The target was C-type lysozyme inhibitor domain-containing protein, from Pseudomonas.

Target sequence: MRLYGVTLTLLALLGGCVSQPGGAPWTHWVCDGDIDLHWRHVDGAADQVEVRLEATERVYQLNRQEVGSGTFYTDGQLAFHSKGKQGLVYWAQTDELIGRGCKAPGK

Starting nanobody, numbered sequentially rather than by an antibody scheme: QWQLVESGGGLVQAGGSLRLSCTASGFTVSRYTMGWYRQTAGNEREWVAFITISGSTNYADSVKGRFTISRDNAKNTVYLQMNSLKPEDTAVYYCAADRPREYSESWGQGTPVTVSS

Predicted complex (target, then binder):
């Protein structure tokens, strides 16, 4: 009774009606100067992330590129460099800083 | 070889002012985000201010309204004007250049600032 209802609901959601209104949950980071950054991995697209900038209210879809240290993502406009639990975001064409010291708020 | 040399530190009474300078060699300051940091004994280095390539500035809440970062491209120098100084501003102040593509920073040797009450 209770077990079957829950199981069927989960399977139905996986089976066909799942829209991708945002995909995976957003990771929220705060950068030096109280700059907000949200990012997440893209389901089914290895080595892709989405980055949301509060200042532009845009979502940028970035692809991983090989670098010597950490993980680097770009679309040629926005660059996002992640190493450990910290991040760096800048405009790729000018190297203009958007956010540095980006990490989970609090703890 | 990149070098950053800080100067202008010293002893000042609370309420006073100091201007720190950071002169760079081996690179052009206007091509990198430049910052000021400070460190007290037993604590991690704390961000104070940065100035971006385009000249946009930002400050830690603890110094906002009292400190001003600026740069003089002709002198290849970055400044930190510190006004209304408080004893809690006592620290060694460091200049840094952000190197985003190397995921690293270049640092000066530091200049000590002491604010007496």
């Amino acid at each position: 009774m209770r077990l079957y209802g829950v199981t069927l609901t989960l399977l139905a959601l996986l089976g066909g009606c799942v829209s991708q209104p945002g995909g995976a949950p957003w990771t929220h980071w705060v950068c030096d100067g109280d700059i907000d950054l949200h990012w997440r991995h893209v389901d089914g697209a290895a080595d892709q992330v989405e980055v949301r900038l509060e200042a532009t209210e845009r979502v940028y879809q970035l692809n991983r590129q090989e670098v010597g240290s950490g993980t680097f993502y770009t679309d040629g406009q926005l660059a996002f460099h992640s190493k450990g639990k910290q991040g760096l975001v800048y405009w790729a064409q000018t190297d203009e800083l958007i956010g540095r010291g980006c990490k989970a708020p609090g703890k | 070889q990149w070098q950053l040399v800080e100067s202008g530190g010293g002893l000042v009474q609370a309420g006073g002012s100091l201007r720190l300078s950071c002169t760079a060699s081996g690179f052009t300051v206007s091509r990198y985000t430049m910052g000021w940091y400070r460190q007290t004994a037993g604590n991690e280095r704390e961000w104070v201010a940065f100035i971006t390539i385009s000249g946009s500035t930002n400050y830690a809440d603890s110094v906002k309204g009292r400190f001003t970062i600026s740069r003089d491209n002709a002198k290849n120098t970055v400044y930190l004007q510190m006004n209304s100084l408080k004893p809690e501003d006592t620290a060694v102040y460091y200049c840094a250049a952000d190197r985003p593509r190397e995921y690293s920073e270049s640092w000066g040797q530091g200049t000590p600032v002491t604010v007496s009450s």

All structures and binding effects described here came from computation rather than measurement.

Round 1 changed binder Tyr103 to Phe, and the variant beat the starting design on predicted affinity. Both rings lay against target His81, Lys83 and Leu88, so the contacts did not explain the gain, although this CDR3 site may suit a ring without a polar hydroxyl. The variant became the reference, the best design so far and the basis for further edits.

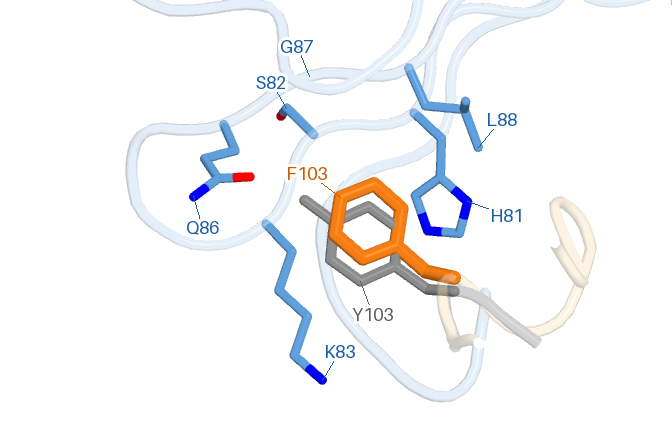
Tyr103 to Phe, with the old side chain gray, the new one orange, and target residues including His81, Lys83 and Leu88 blue. In every panel, a dashed line is a polar contact in that particular model; the text goes by what most predictions agree on, which may be fewer bonds.

Round 2 changed Asn58 to Ile in the binder's CDR2, and there was reason to expect weaker binding. Asparagine had grazed target Asp32, Gly33 and Ile35, whereas isoleucine grazed only Gly33. Despite new packing elsewhere by binder Phe50 and Glu105, the hydrophobic side chain apparently found little to bury itself against. The reference stood.

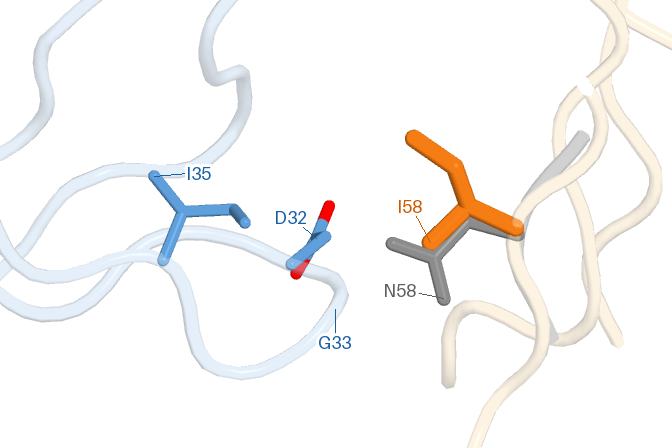
Asn58 to Ile, beside target Asp32, Gly33 and Ile35.

Round 3 changed binder Ile53 to Leu, also in CDR2, and the variant was predicted to associate far less readily than the reference. Isoleucine had rested against target Asp95 and made a backbone hydrogen bond to Glu96. With leucine, the binder could not be placed reliably. Since the two are isomers, side-chain shape probably mattered, and Ile53 stayed.

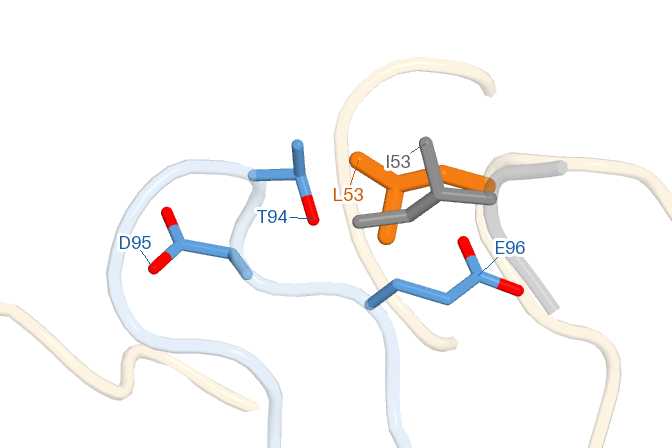
Ile53 to Leu, beside target Thr94, Asp95 and Glu96.

In round 4, binder Asn58 to Lys gave a lower computed binding strength than the reference. Lysine replaced asparagine's glancing contacts with packing on target Ile35, while binder Thr33 settled against target Leu97 and binder Glu105 against target Arg100. These added contacts did not account for the loss, and the edit was dropped.

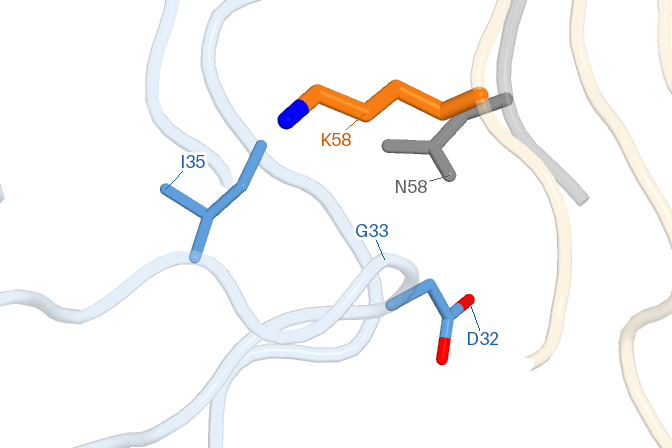
Asn58 to Lys, with target Asp32, Gly33 and Ile35.

Round 5 combined Thr52 to Ser with Ile53 to Arg in the binder, and the prediction was that the pair greatly weakened binding. Both original residues had hydrogen-bonded to target Glu96, Ile53 through its backbone. The variant yielded no trustworthy structure of the complex, and this round could not divide the blame. Neither edit was kept.

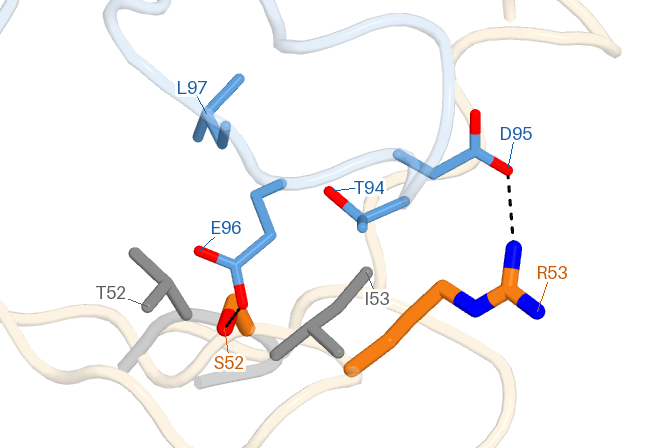
Thr52 to Ser and Ile53 to Arg, with target Thr94, Asp95, Glu96 and Leu97.

Round 6, binder Ser54 to Lys, read as a large loss in predicted affinity. Serine had hydrogen-bonded to target Glu96 through both backbone and side chain. Lysine offered a complementary charge but left the binding arrangement uncertain, suggesting that a long, flexible amine could not replace a short, well-placed hydroxyl. Ser54 remained.

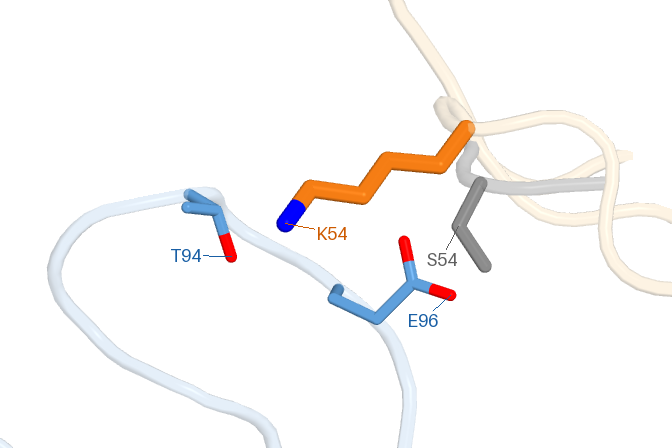
Ser54 to Lys, near target Thr94 and Glu96.

Round 7 changed binder Phe103 to Gly, and the variant lost to the reference on modelled affinity. Glycine made a backbone hydrogen bond to target Lys83 but gave up the ring's packing against His81, Lys83 and Leu88. The bond was apparently poor compensation for that buried surface, and Phe103 was retained.

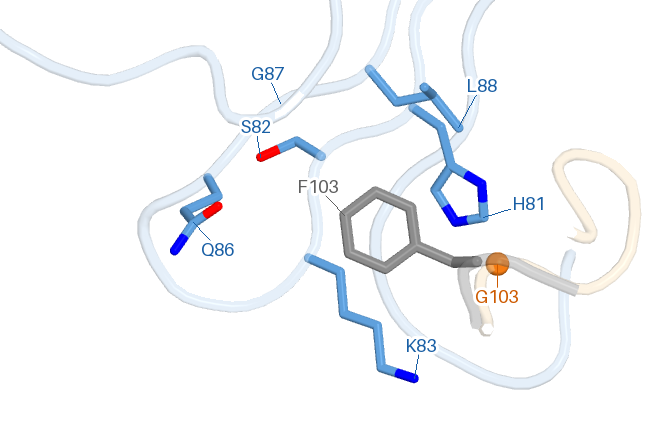
Phe103 to Gly, among target residues including His81, Lys83 and Leu88.

Round 8 changed Glu105 to Leu in the binder's CDR3, and binding was expected to be stronger. A salt bridge with target Arg100 gave way to packing on the same residue. Binder Tyr37 lost its hydrogen bond to that arginine, while binder Thr33 gained contact with target Leu97. Arginine offers a hydrocarbon stem and a flat face as well as a charge, and leucine may have covered some of that surface at little cost in shedding water. This variant became the reference.

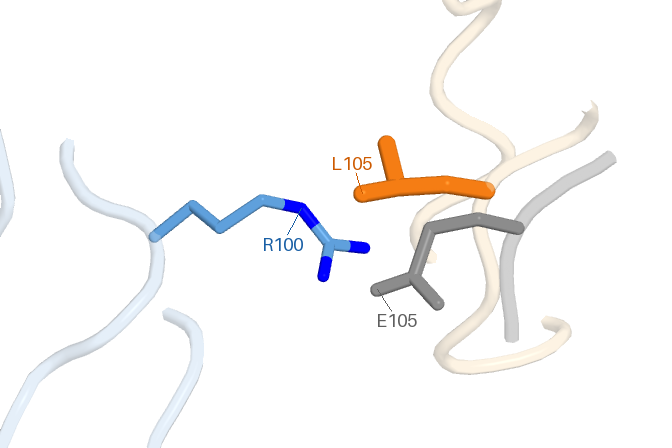
Glu105 to Leu, beside target Arg100.

Round 9 changed binder Leu105 to Tyr, giving a variant predicted to associate less readily than the reference. Tyrosine kept the packing on target Arg100 and added a hydrogen bond to it. Elsewhere, binder Phe103 reached target Ser82, but binder Thr52 stopped packing against target Glu96. The larger side chain may have shifted the binder, and it was not adopted.

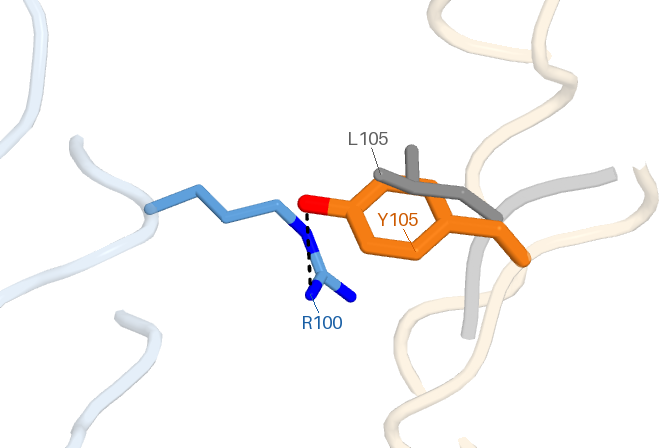
Leu105 to Tyr, beside target Arg100.

In round 10, binder Pro100 to Ala left modelled binding strength below that of the reference. This CDR3 proline had touched target Leu88, Tyr90 and Asp95, whereas alanine reached only Asp95. Uncovering the hydrophobic pair probably outweighed a new backbone hydrogen bond from binder Phe103 to target Arg100. The edit was set aside.

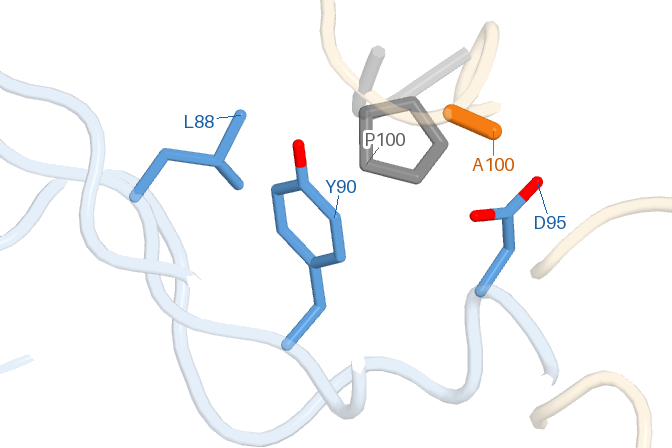
Pro100 to Ala, with target Leu88, Tyr90 and Asp95.

Round 11 changed binder Leu105 to Trp, which was predicted to weaken binding greatly. Tryptophan still lay against target Arg100, and binder Phe103 gained target Ser82. However, binder Pro100 lost its packing on target Leu88, as did binder Arg101 on target Asp95. The bulky indole plausibly displaced the rest of CDR3, and the reference was unchanged.

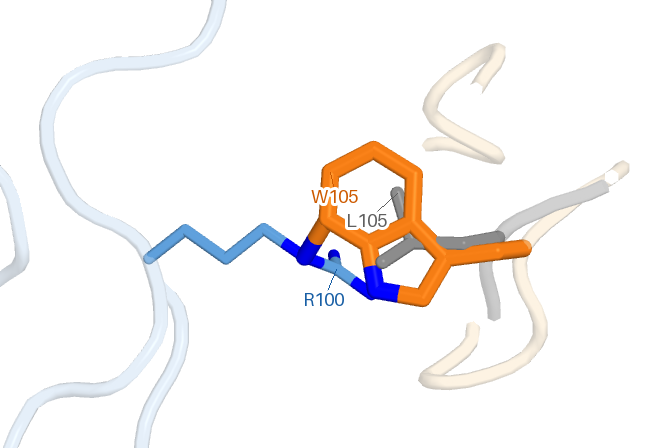
Leu105 to Trp, next to target Arg100.

Round 12 tested binder Ile53 to Arg alone, and the computed verdict was a large loss in affinity. Arginine preserved the backbone hydrogen bond to target Glu96 and added a bond to the backbone of Thr94, but it neither packed against Asp95 nor formed a salt bridge with it. Close fit seemed to count for more than opposite charge, and isoleucine stayed.

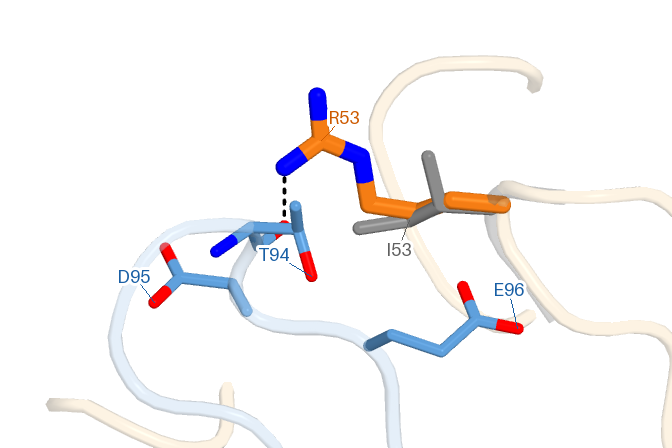
Ile53 to Arg, with target Thr94, Asp95 and Glu96.

Round 13 paired Asn58 to Arg with Pro100 to Val in the binder, and the variant won against the reference on predicted affinity. Where asparagine had only brushed the target, arginine lay against Ile35 and hydrogen-bonded to the backbone of target Ile98. Valine kept proline's contacts with target Leu88, Tyr90 and Asp95, and binder Phe103 gained target Ser82. Either arginine's reach or valine's branched hydrophobic surface could have helped, and both passed into the new reference.

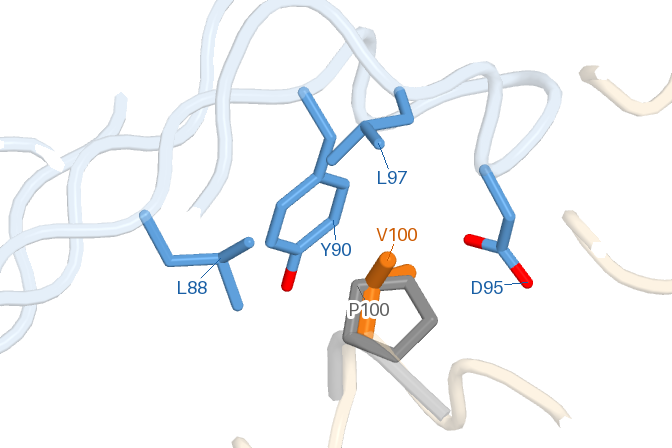
Pro100 to Val, with target Leu88, Tyr90, Asp95 and Leu97.

Round 14 changed binder Leu105 to Asp, and there were grounds to expect much weaker binding. Aspartate traded packing for a salt bridge with target Arg100, which also gained contacts from binder Tyr37 and Phe50. Meanwhile, binder Phe103 left target Ser82, Lys83 and Gly87 and picked up Val67. The charge pair may have come at the cost of the ring's seating, and Leu105 was kept.

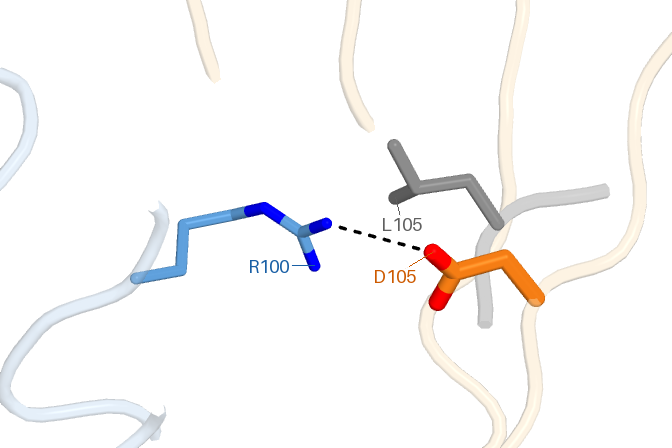
Leu105 to Asp, beside target Arg100.

Round 15 changed binder Ile53 to Trp, and the modelled variant associated far less readily than the reference. The backbone hydrogen bond to target Glu96 survived, but the packing against Asp95 disappeared. A broad ring apparently could not reproduce the fit of a compact branched side chain, and the edit was discarded.

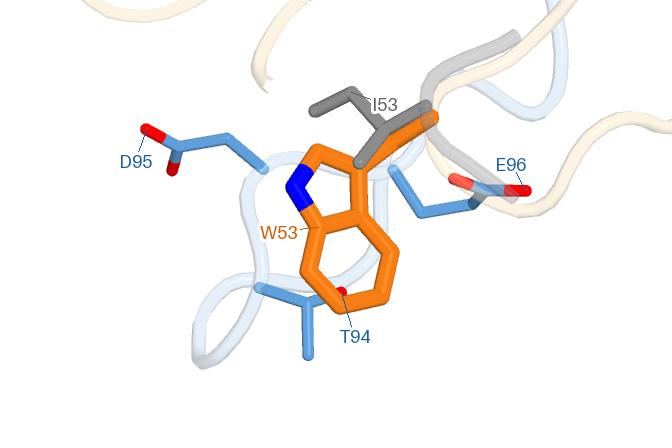
Ile53 to Trp, near target Thr94, Asp95 and Glu96.

In round 16, binder Ser104 to Thr left predicted binding strength about level with the reference. Both residues only skimmed target Arg100, so the extra methyl group at this CDR3 position probably had little to act on. The reference kept serine.

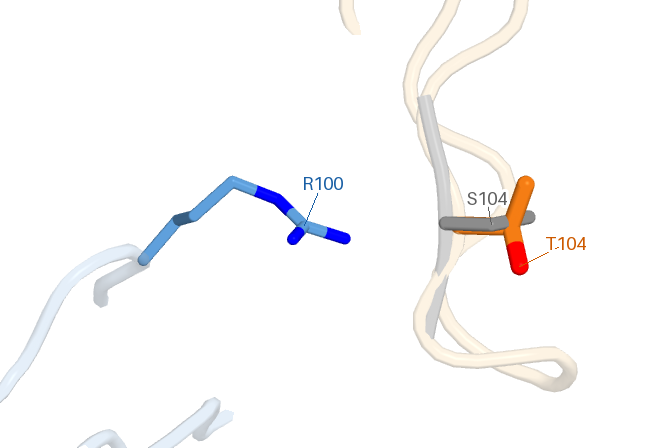
Ser104 to Thr, near target Arg100.

Round 17 combined Phe103 to Leu with Leu105 to Met in the binder, and the expectation was that this weakened binding. Phenylalanine had spanned target His81, Ser82, Lys83, Gly87 and Leu88, whereas Leu103 touched only His81. Methionine maintained the packing on target Arg100. The contacts pointed to the missing ring, though the edits were not separated. Neither was carried forward.

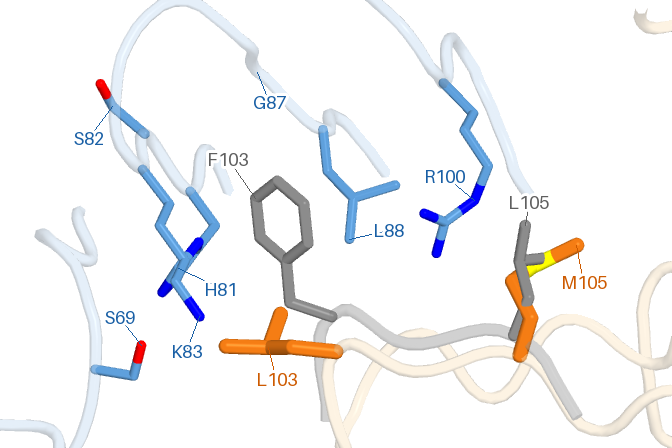
Phe103 to Leu and Leu105 to Met, with target residues including His81, Lys83, Leu88 and Arg100.

Round 18 joined Ile53 to Lys with Arg58 to Lys in the binder, and the pair read as a loss in computed affinity. Lys53 still lay against target Asp95 and bonded to the backbone of Thr94, but the backbone hydrogen bond to Glu96 was gone. Binder Lys58 kept target Ile35 while losing the bond to Ile98. Either missing bond might have mattered, and the reference held.

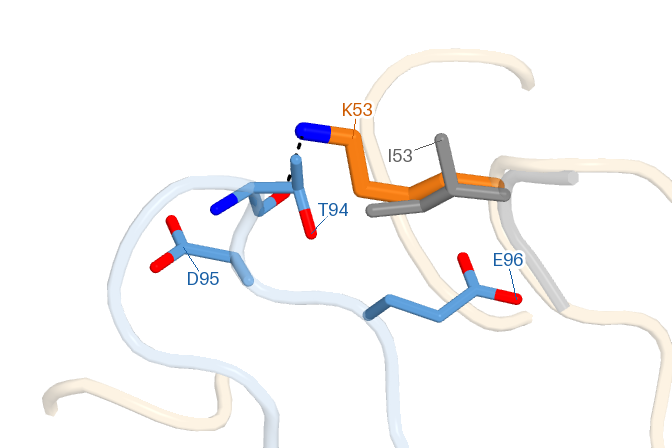
Ile53 to Lys, with target Thr94, Asp95 and Glu96.

Round 19 tested binder Arg58 to Lys alone, and the variant roughly tied with the reference on predicted affinity. Lysine rested on target Gly33 in place of arginine's contacts with Ile35 and Ile98, which therefore seemed dispensable. This suggested that Ile53 to Lys had driven the loss in round 18. The reference retained Arg58.

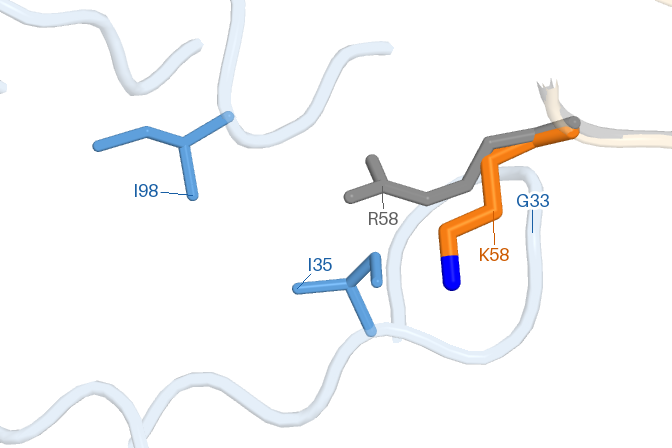
Arg58 to Lys, with target Gly33, Ile35 and Ile98.

The best design overall was the reference from round 13, carrying Asn58 to Arg, Pro100 to Val, Tyr103 to Phe and Glu105 to Leu. It was predicted to bind far better than the start, and its interface was modelled with confidence.

Final sequence: QWQLVESGGGLVQAGGSLRLSCTASGFTVSRYTMGWYRQTAGNEREWVAFITISGSTRYADSVKGRFTISRDNAKNTVYLQMNSLKPEDTAVYYCAADRVREFSLSWGQGTPVTVSS

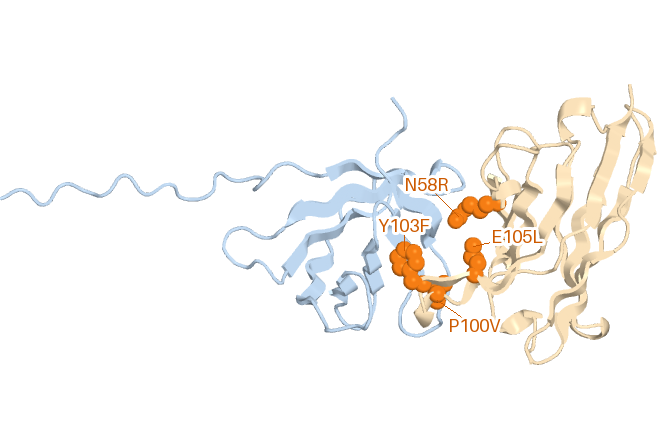
The whole final complex, with the target pale blue, the binder pale orange, and side chains that differ from the start as orange spheres.

For this target, the predictions favored a CDR2 fitted closely to target Asp95 and Glu96, with small hydrogen-bonding residues at binder positions 52 and 54 and isoleucine at 53. Every replacement tried at 53 fared worse, even leucine, and long basic side chains at 53 or 54 were disfavored despite the acidic surface. Position 58 accepted arginine or lysine alongside Val100, although lysine and isoleucine had both trailed asparagine in an earlier background.

In CDR3, the predictions favored hydrophobic side chains of matched size. Binder position 100 needed enough bulk, as in valine or proline, to cover target Leu88 and Tyr90. Position 103 did best with phenylalanine across target His81, Lys83 and Leu88, and position 105 with leucine against target Arg100, while 104 tolerated serine or threonine. Salt bridges from binder Asp98 to target Arg100 and from binder Arg101 to target Asp95 remained in the best design, though no edit tested them. The changes the predictions discouraged were shrinking binder positions 100 or 103 and placing an acid or an aromatic ring at 105, even when that added a polar contact.